The target is an MGMT family protein from Pyrodictiaceae, or possibly one domain of it.

Target sequence: MGELDRPYKRKENLIDELVYTIVQLIPIGYTVTYKAIAELLCMHPRRVALALRRNIKPIIVPCHRVVGTRSLGGYTPANVGFKEKLLQLEGALTRSRKLLKRINSAKQLMELIFNCKGRNCIVIDDH

The starting design is a 63-residue minibinder with two helices joined by a loop.

Starting sequence: MKKKEKRKRFIKILKKLIKELKEYIDEKEEEEEDEDEAGGGGDDKLKILRKLLTILMKVLKAL

Computed backbone of the complex, before any changes:
């Protein structure tokens, strides 16, 4: 009941919210890999994917903008075909299925979030 | 095996993110006070960044 949010469960909820908030910072026309988010947050990409599968607010949290390194990945609110169409509408994916502005590292993600360039950005996992 | 080392590294990363985010937010808030906000898009991003800061601090406290 209201006791489902014990300290352990509350930390897992906070980590989910952390992922969702980072995803909300991805602008239209961009995509970010699970790998990039996982690197930034020092966690496994599967934990990022789990958080996104649990996302109950897909309009507010644009989880369709998060993709795999080698594929678009899934899209729990619907299916990968719908994800493709959303990304095409946003200008992030061409009709030939090419991602135009894909962010695949924590460094690139920090640059995107902070509107900064290499030397002006702190990169948490540079090595 | 080295769960404490992974946790310690995670805490270090959280602290760095919090520090950088606070500095960035402070810088952007000063810029927006001095120059009228024309687009509105910057304000929405700044709101999300403040939420990110709050969540990072909550995660750090829970560790």
């Amino acid at each position: 009941m209201g006791e489902l949010d014990r300290p352990y469960k509350r930390k897992e909820n906070l980590i989910d919210e952390l992922v969702y908030t980072i995803v909300q910072l991805i602008p239209i026309g961009y995509t970010v890999t699970y790998k990039a988010i996982a690197e930034l947050l020092c966690m496994h990409p599967r934990r990022v994917a789990l958080a996104l599968r649990r996302n109950i607010k897909p309009i507010i949290v644009p989880c369709h903008r998060v993709v795999g390194t080698r594929s678009l990945g899934g899209y729990t609110p619907a299916n990968v075909g719908f994800k493709e169409k959303l990304l095409q509408l946003e200008g992030a994916l061409t009709r030939s299925r090419k991602l135009l502005k894909r962010i695949n590292s924590a460094k690139q993600l920090m640059e995107l979030i902070f509107n900064c360039k290499g030397r002006n950005c702190i990169v948490i996992d540079d090595h | 095996m080295k769960k404490k080392e992974k946790r310690k590294r995670f805490i270090k990363i959280l602290k760095k993110l919090i520090k950088e985010l606070k500095e960035y937010i402070d810088e952007k808030e000063e810029e927006e006070e001095d120059e009228d906000e024309a687009g509105g898009g910057g304000d929405d991003k700044l709101k999300i960044l403040r939420k990110l800061l709050t969540i990072l601090m909550k995660v750090l406290k829970a560790l």

The site is largely nonpolar. The binder's second helix lies along a target helix bearing Leu14, Glu17, Leu18, Thr21, Gln24 and Leu25. Its first helix meets target Leu41, Cys42, Met110, Phe114 and the loop around Ile124.

All structures and outcomes here are computed, not measured, and real binding may differ. The starting design is the first baseline, and only an improvement replaces it.

## Trial 1

Introducing I55R into the binder decreases its predicted affinity for the target. Ile55, in the second helix, packs against target Glu17 and Leu18, whereas the arginine variant has no reliable placement. A possible charge pairing with Glu17 apparently cannot replace compact nonpolar packing.

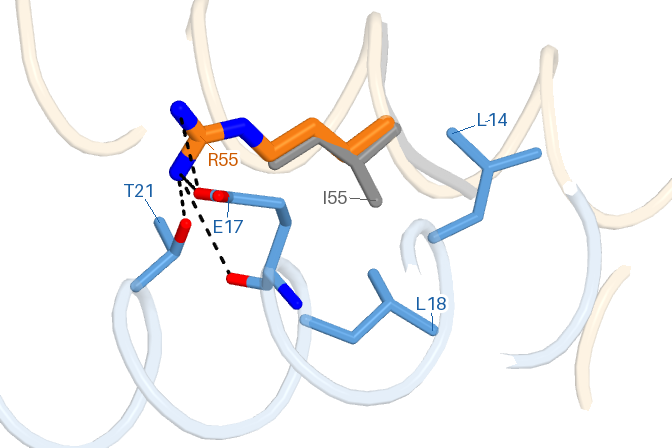
I55R beside target Leu14, Glu17, Leu18 and Thr21, with the old side chain gray, the new one orange and target residues blue. Only one of the repeated predictions is pictured each time, with dashes for its possible hydrogen bonds; the text goes by what most predictions agree on, which may be fewer bonds.

## Trial 2

A62L renders the binder no more or less sticky in the prediction. Ala62, at the end of the second helix, has no lasting contact, while leucine reaches target Arg10 and Lys11. Binder Leu17 also gains target Leu40, but binder Arg9 loses its salt bridge to Asp125. These changes may offset each other, and alanine stays.

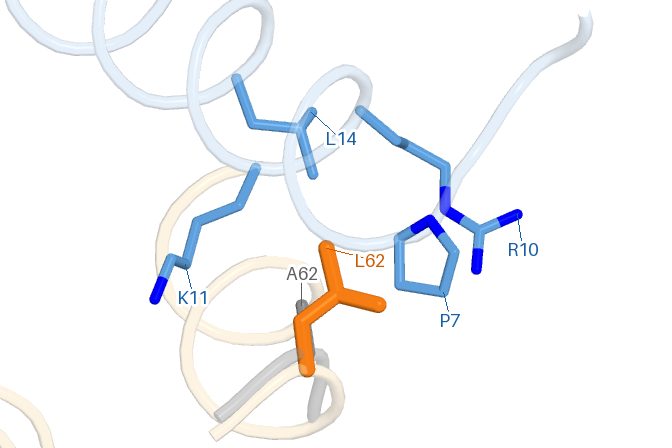
A62L with target Pro7, Arg10, Lys11 and Leu14.

## Trial 3

Looking at L49E, the computed binding verdict is unfavorable. Leu49, in the second helix, rests on target Leu25, and with glutamate the complex becomes uncertain. A carboxylate is costly to strip of water, and a leucine neighbor probably offers no compensation.

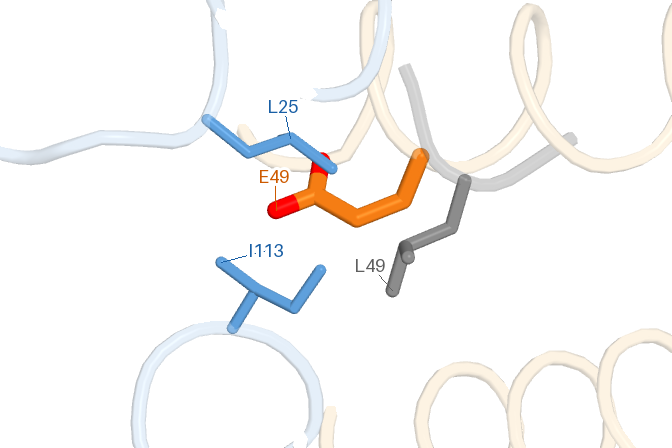
L49E with target Leu25 and Ile113.

## Trial 4

With I48K, predicted binding goes down. Ile48, in the second helix, packs against target Gln24 and Leu25, but the lysine variant finds no dependable docking position. In this design, a flexible, charged chain seems a poor substitute for a branched hydrocarbon.

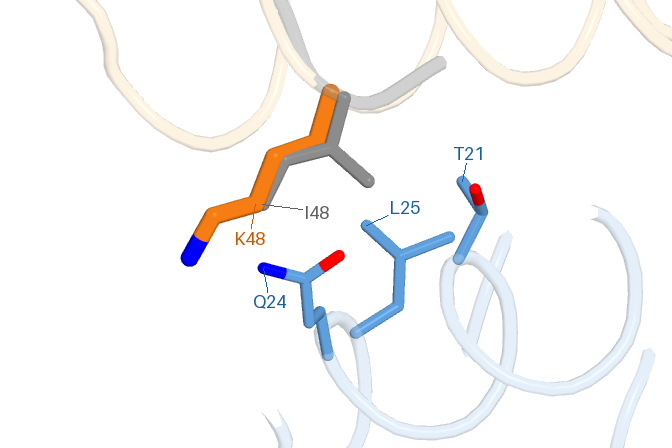
I48K with target Thr21, Gln24 and Leu25.

## Trial 5

I48T is likely, relative to the baseline, detrimental to binding. Threonine keeps isoleucine's branching but is shorter and more polar, and again no trustworthy complex emerges. Branching alone appears insufficient to cover target Gln24 and Leu25.

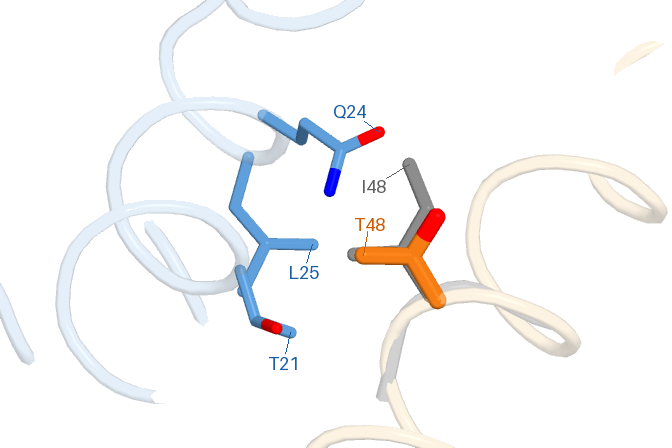
I48T with target Thr21, Gln24 and Leu25.

## Trial 6

Introducing R9M, E20M and E27K together into the first helix increases predicted affinity. Glu20 touches only target Ile122, whereas Met20 spreads across Met110, Phe114, Cys121 and Val123. Met9 keeps arginine's contact with target Cys42 but gives up the Asp125 salt bridge. Position 27 has no persistent contact in either form. Elsewhere, binder Phe10 and Val59 gain target Ile15, and binder Lys16 gains Val123.

A flexible nonpolar chain plausibly suits the patch beside position 20, but no single mutation can be credited. All three enter the baseline.

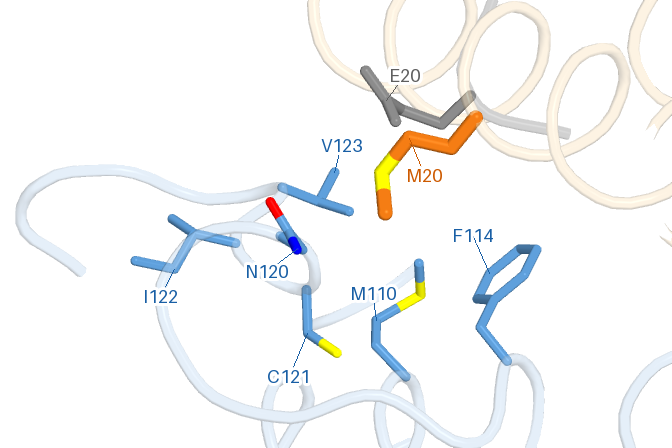
E20M with target Met110, Phe114, Asn120, Cys121, Ile122 and Val123.

## Trial 7

Together, L17M, Y24V and K58V make the binder less sticky in the prediction. In the first helix, position 17 trades target Met110 and Val123 for Leu40 and Phe114. Val24 still touches target Phe114 but cannot form tyrosine's hydrogen bond to Asn115. In the second helix, Val58 keeps lysine's contact with target Leu14.

Binder Lys45 also loses its hydrogen bond to the Ile113 backbone, while binder Lys51 and Val59 release target Thr21 and Ile15, respectively. The cost cannot be assigned to one mutation, and none is kept.

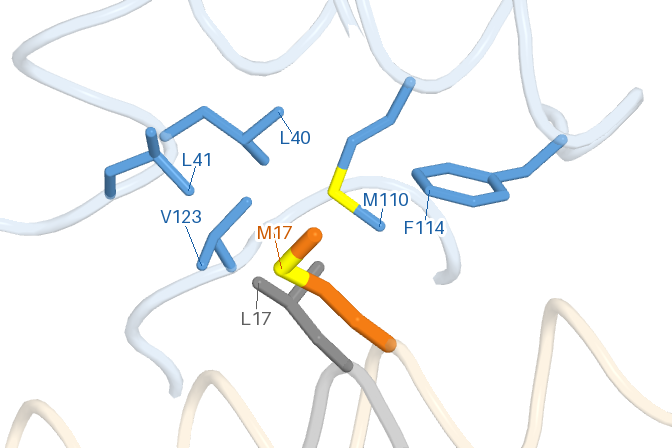
L17M with target Leu40, Leu41, Met110, Phe114 and Val123.

## Trial 8

For I13A, the predicted binding verdict is favorable. Ile13, in the first helix, packs on target Cys42 and Ile124, while alanine only grazes Leu40 and Cys42. Binder Ala62 gains target Lys11, but binder Lys16, Leu17 and Tyr24 lose their links to Val123, Met110 and Asn115, respectively. The contacts do not explain the gain, though a smaller residue may let the helix settle more comfortably. Ala13 joins the baseline.

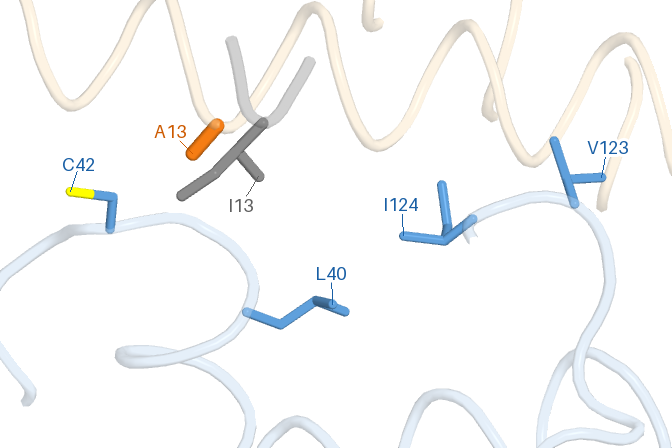
I13A with target Leu40, Cys42, Val123 and Ile124.

## Trial 9

With I48R, expected binding falls sharply. Isoleucine's packing on target Gln24 and Leu25 gives way to a complex that cannot be placed with confidence. As with lysine, a long, charged chain seems hard to accommodate in this version of the binder.

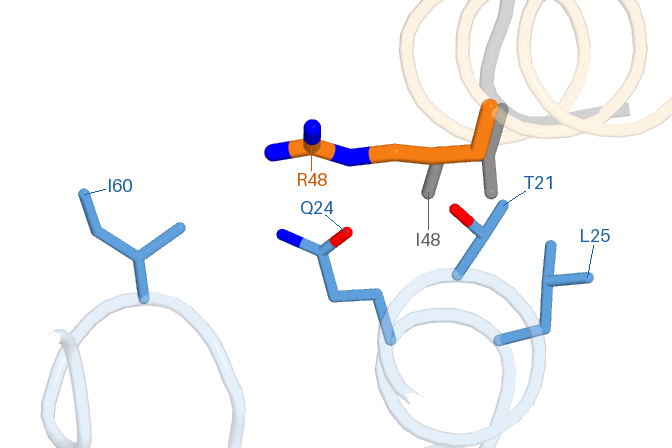
I48R with target Thr21, Gln24, Leu25 and Ile60.

## Trial 10

L52A is likely to be strongly detrimental to binding. Leu52, midway along the second helix, packs against target Thr21 and Ile22, whereas alanine merely brushes Leu18 and Thr21. Neighboring binder Lys51 loses Thr21 too. Shortening this side chain probably leaves a gap in the heart of the interface.

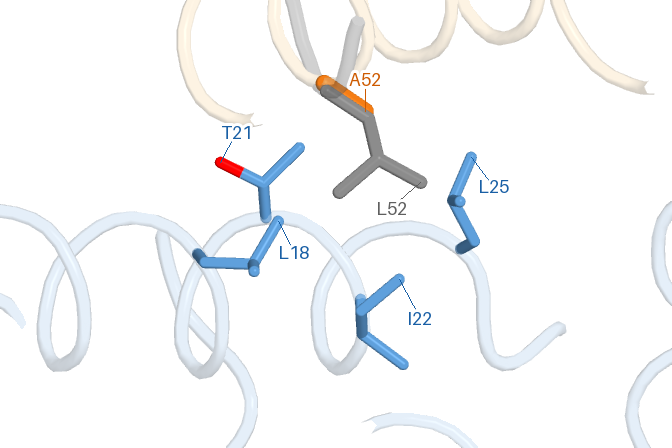
L52A with target Leu18, Thr21, Ile22 and Leu25.

## Trial 11

Introducing L17F greatly decreases predicted affinity. Phenylalanine keeps leucine's contact with target Leu40 and adds Phe114, while distant binder Ala62 loses Lys11. The rigid ring may be too bulky here, shifting the binder despite the added contact.

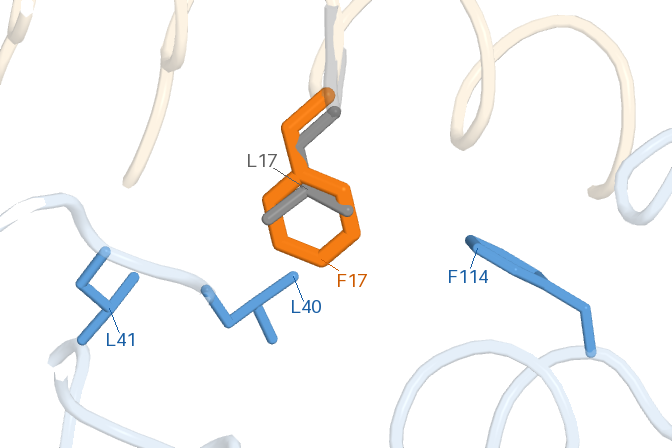
L17F with target Leu40, Leu41 and Phe114.

## Trial 12

I48T, applied to the current baseline, renders the binder less sticky in the prediction. This time the complex is defined, and threonine holds target Leu25 but loses Gln24. Binder Met20 gains target Val123, and binder Ala62 loses Lys11. Threonine is probably too short to match isoleucine's coverage.

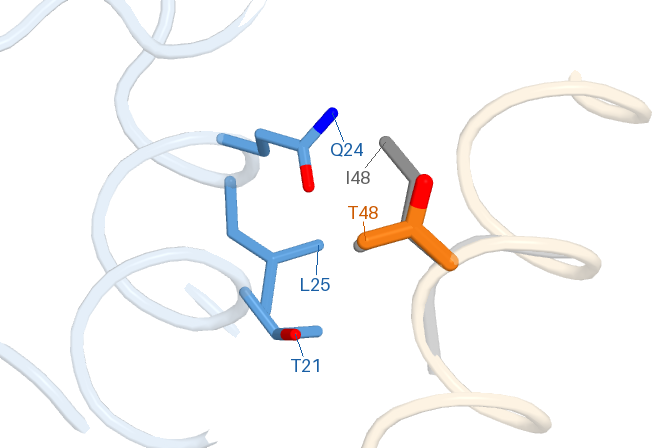
I48T with target Thr21, Gln24 and Leu25.

## Trial 13

Looking at E30G, the computed binding verdict is neutral. Neither residue at this spot, late in the first helix, holds a contact with the target, which likely explains the indifference. Glu30 remains.

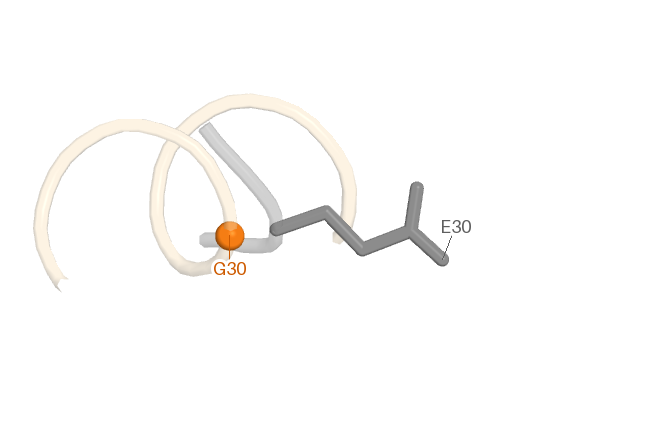
E30G, with no target residue near enough to be drawn.

## Trial 14

With F10G, predicted binding stays put. Phe10, in the first helix, packs on target Leu41, whereas glycine hardly reaches Cys42. Binder Leu14 takes over the Leu41 contact, and binder Lys51 gains a salt bridge to target Glu17. These may compensate for the missing ring, but the baseline keeps Phe10.

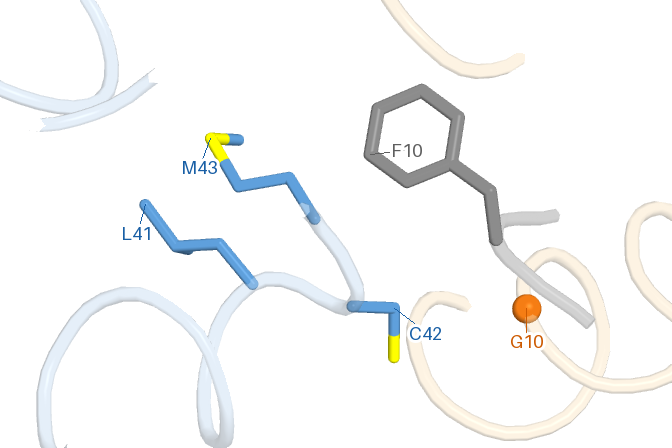
F10G with target Leu41, Cys42 and Met43.

## Trial 15

L21S is likely, relative to the baseline, beneficial for binding. Leu21 packs on target Phe114, which serine scarcely touches. Earlier in the same first helix, Met9 gains target Ile124, Ala13 gains Cys42 and Lys16 gains Met110. Removing bulk may allow the whole helix to sit more snugly. Ser21 is carried forward.

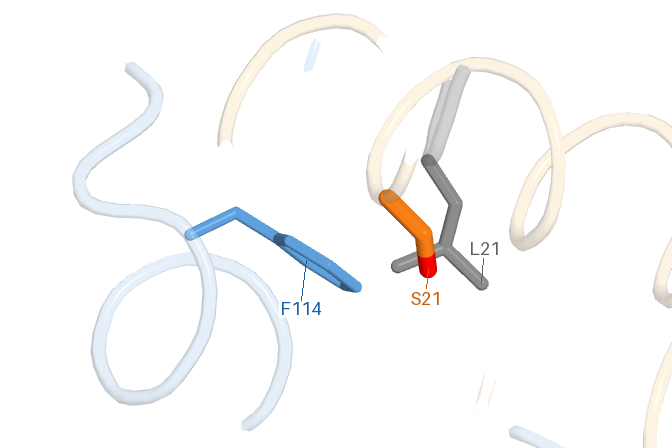
L21S with target Phe114.

## Trial 16

Introducing L49I leaves predicted affinity essentially unchanged. Isoleucine preserves the contact with target Leu25 and adds Phe114. Set beside the glutamate result, this suggests that nonpolar character matters more here than exact branching. Leu49 stays.

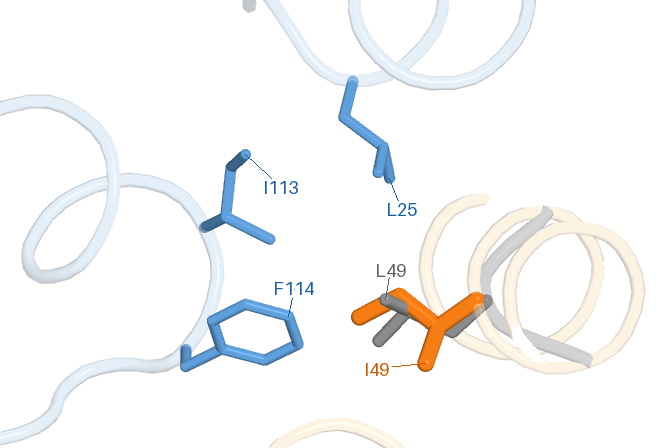
L49I with target Leu25, Ile113 and Phe114.

## Trial 17

Combined, E37P, I48R and L49I make the binder no more or less sticky in the prediction. Position 37, in the loop, stays clear of the target. Arg48 retains isoleucine's packing on target Gln24 and Leu25 and hydrogen-bonds to the Gln24 backbone, while Ile49 again adds Phe114. Binder Met9 gains target Cys42, binder Lys12 gains Ile124, and binder Phe10 moves from Leu41 to Met43.

Arginine's earlier penalty therefore seems to depend on context. Its companions or the Ser21 now present could account for the tolerance. The baseline is unchanged.

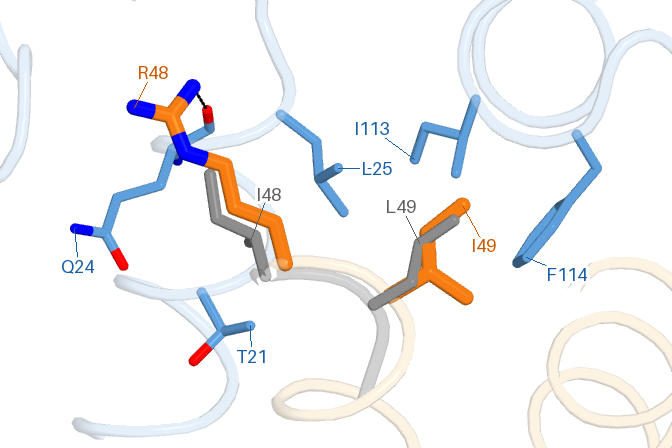
I48R and L49I with target Thr21, Gln24, Leu25, Ile113 and Phe114.

## Trial 18

For A62L on the current baseline, the predicted binding verdict is neutral. Alanine skims target Lys11 and Leu14, leucine packs on Arg10 and Lys11, and binder Lys12 gains Ile124. Contact with these flexible, charged residues at the rim seems worth little, and Ala62 is retained.

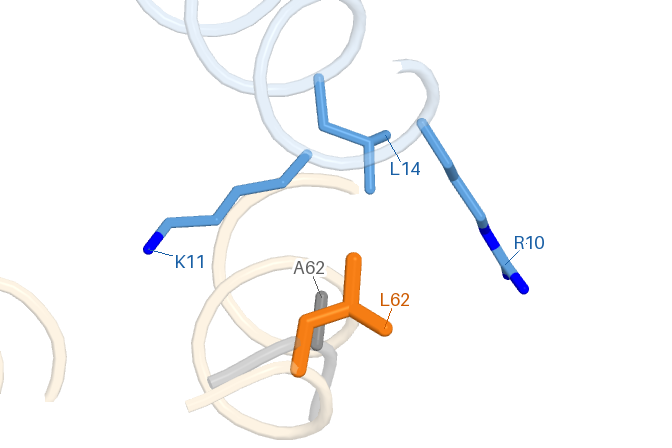
A62L with target Arg10, Lys11 and Leu14.

## Trial 19

With L17I, expected binding holds roughly steady. Leu17 now touches target Leu40, Met110 and Phe114, while isoleucine keeps only Leu40. Given the phenylalanine result, a medium-sized aliphatic chain may matter more than how many neighbors it reaches. Leu17 stays.

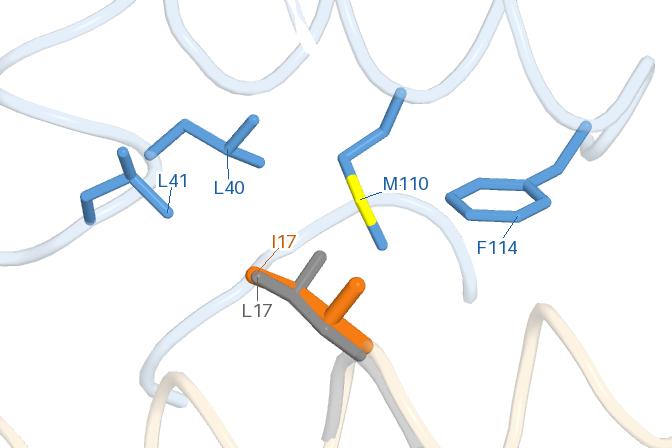
L17I with target Leu40, Leu41, Met110 and Phe114.

## The best design

The best design comes from trial 15 and carries R9M, I13A, E20M, L21S and E27K, all in the first helix. It is predicted to bind far better than the start, with a confidently modelled interface.

Final sequence: MKKKEKRKMFIKALKKLIKMSKEYIDKKEEEEEDEDEAGGGGDDKLKILRKLLTILMKVLKAL

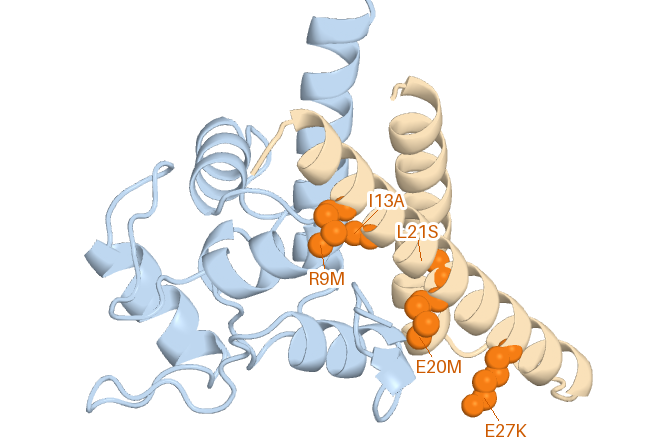
The final complex, with the target pale blue, the binder pale orange and side chains that differ from the start as orange spheres.

## What this target wants

The predictions favor a nonpolar stripe on the binder's second helix: Ile48 against target Gln24 and Leu25, leucine or isoleucine at 49 against Leu25, Leu52 against Thr21 and Ile22, and Ile55 against Glu17 and Leu18. They disfavor shortening 48 or 52 and putting charge into the stripe, although Arg48 is tolerated in one combination. Binder Leu56 and Val59 extend the stripe without being tested, and Lys45 and Lys51 flank it with hydrogen bonds to the target's Ile113 backbone and Gln24.

On the first helix, the predictions favor small residues at 13 and 21, and leucine or isoleucine at 17, where an aromatic ring is best avoided. Met20 covers target Met110, Phe114, Cys116 and Asn120, though its own benefit is never isolated. Beside it, binder Lys16 hydrogen-bonds to Asn120 and binder Tyr24 rests on Phe114.

Positions 10, 30 and 62 tolerate the substitutions tried. Overall, the predictions favor full nonpolar packing along the second helix and restrained bulk along the first, and added contacts alone do not guarantee a gain.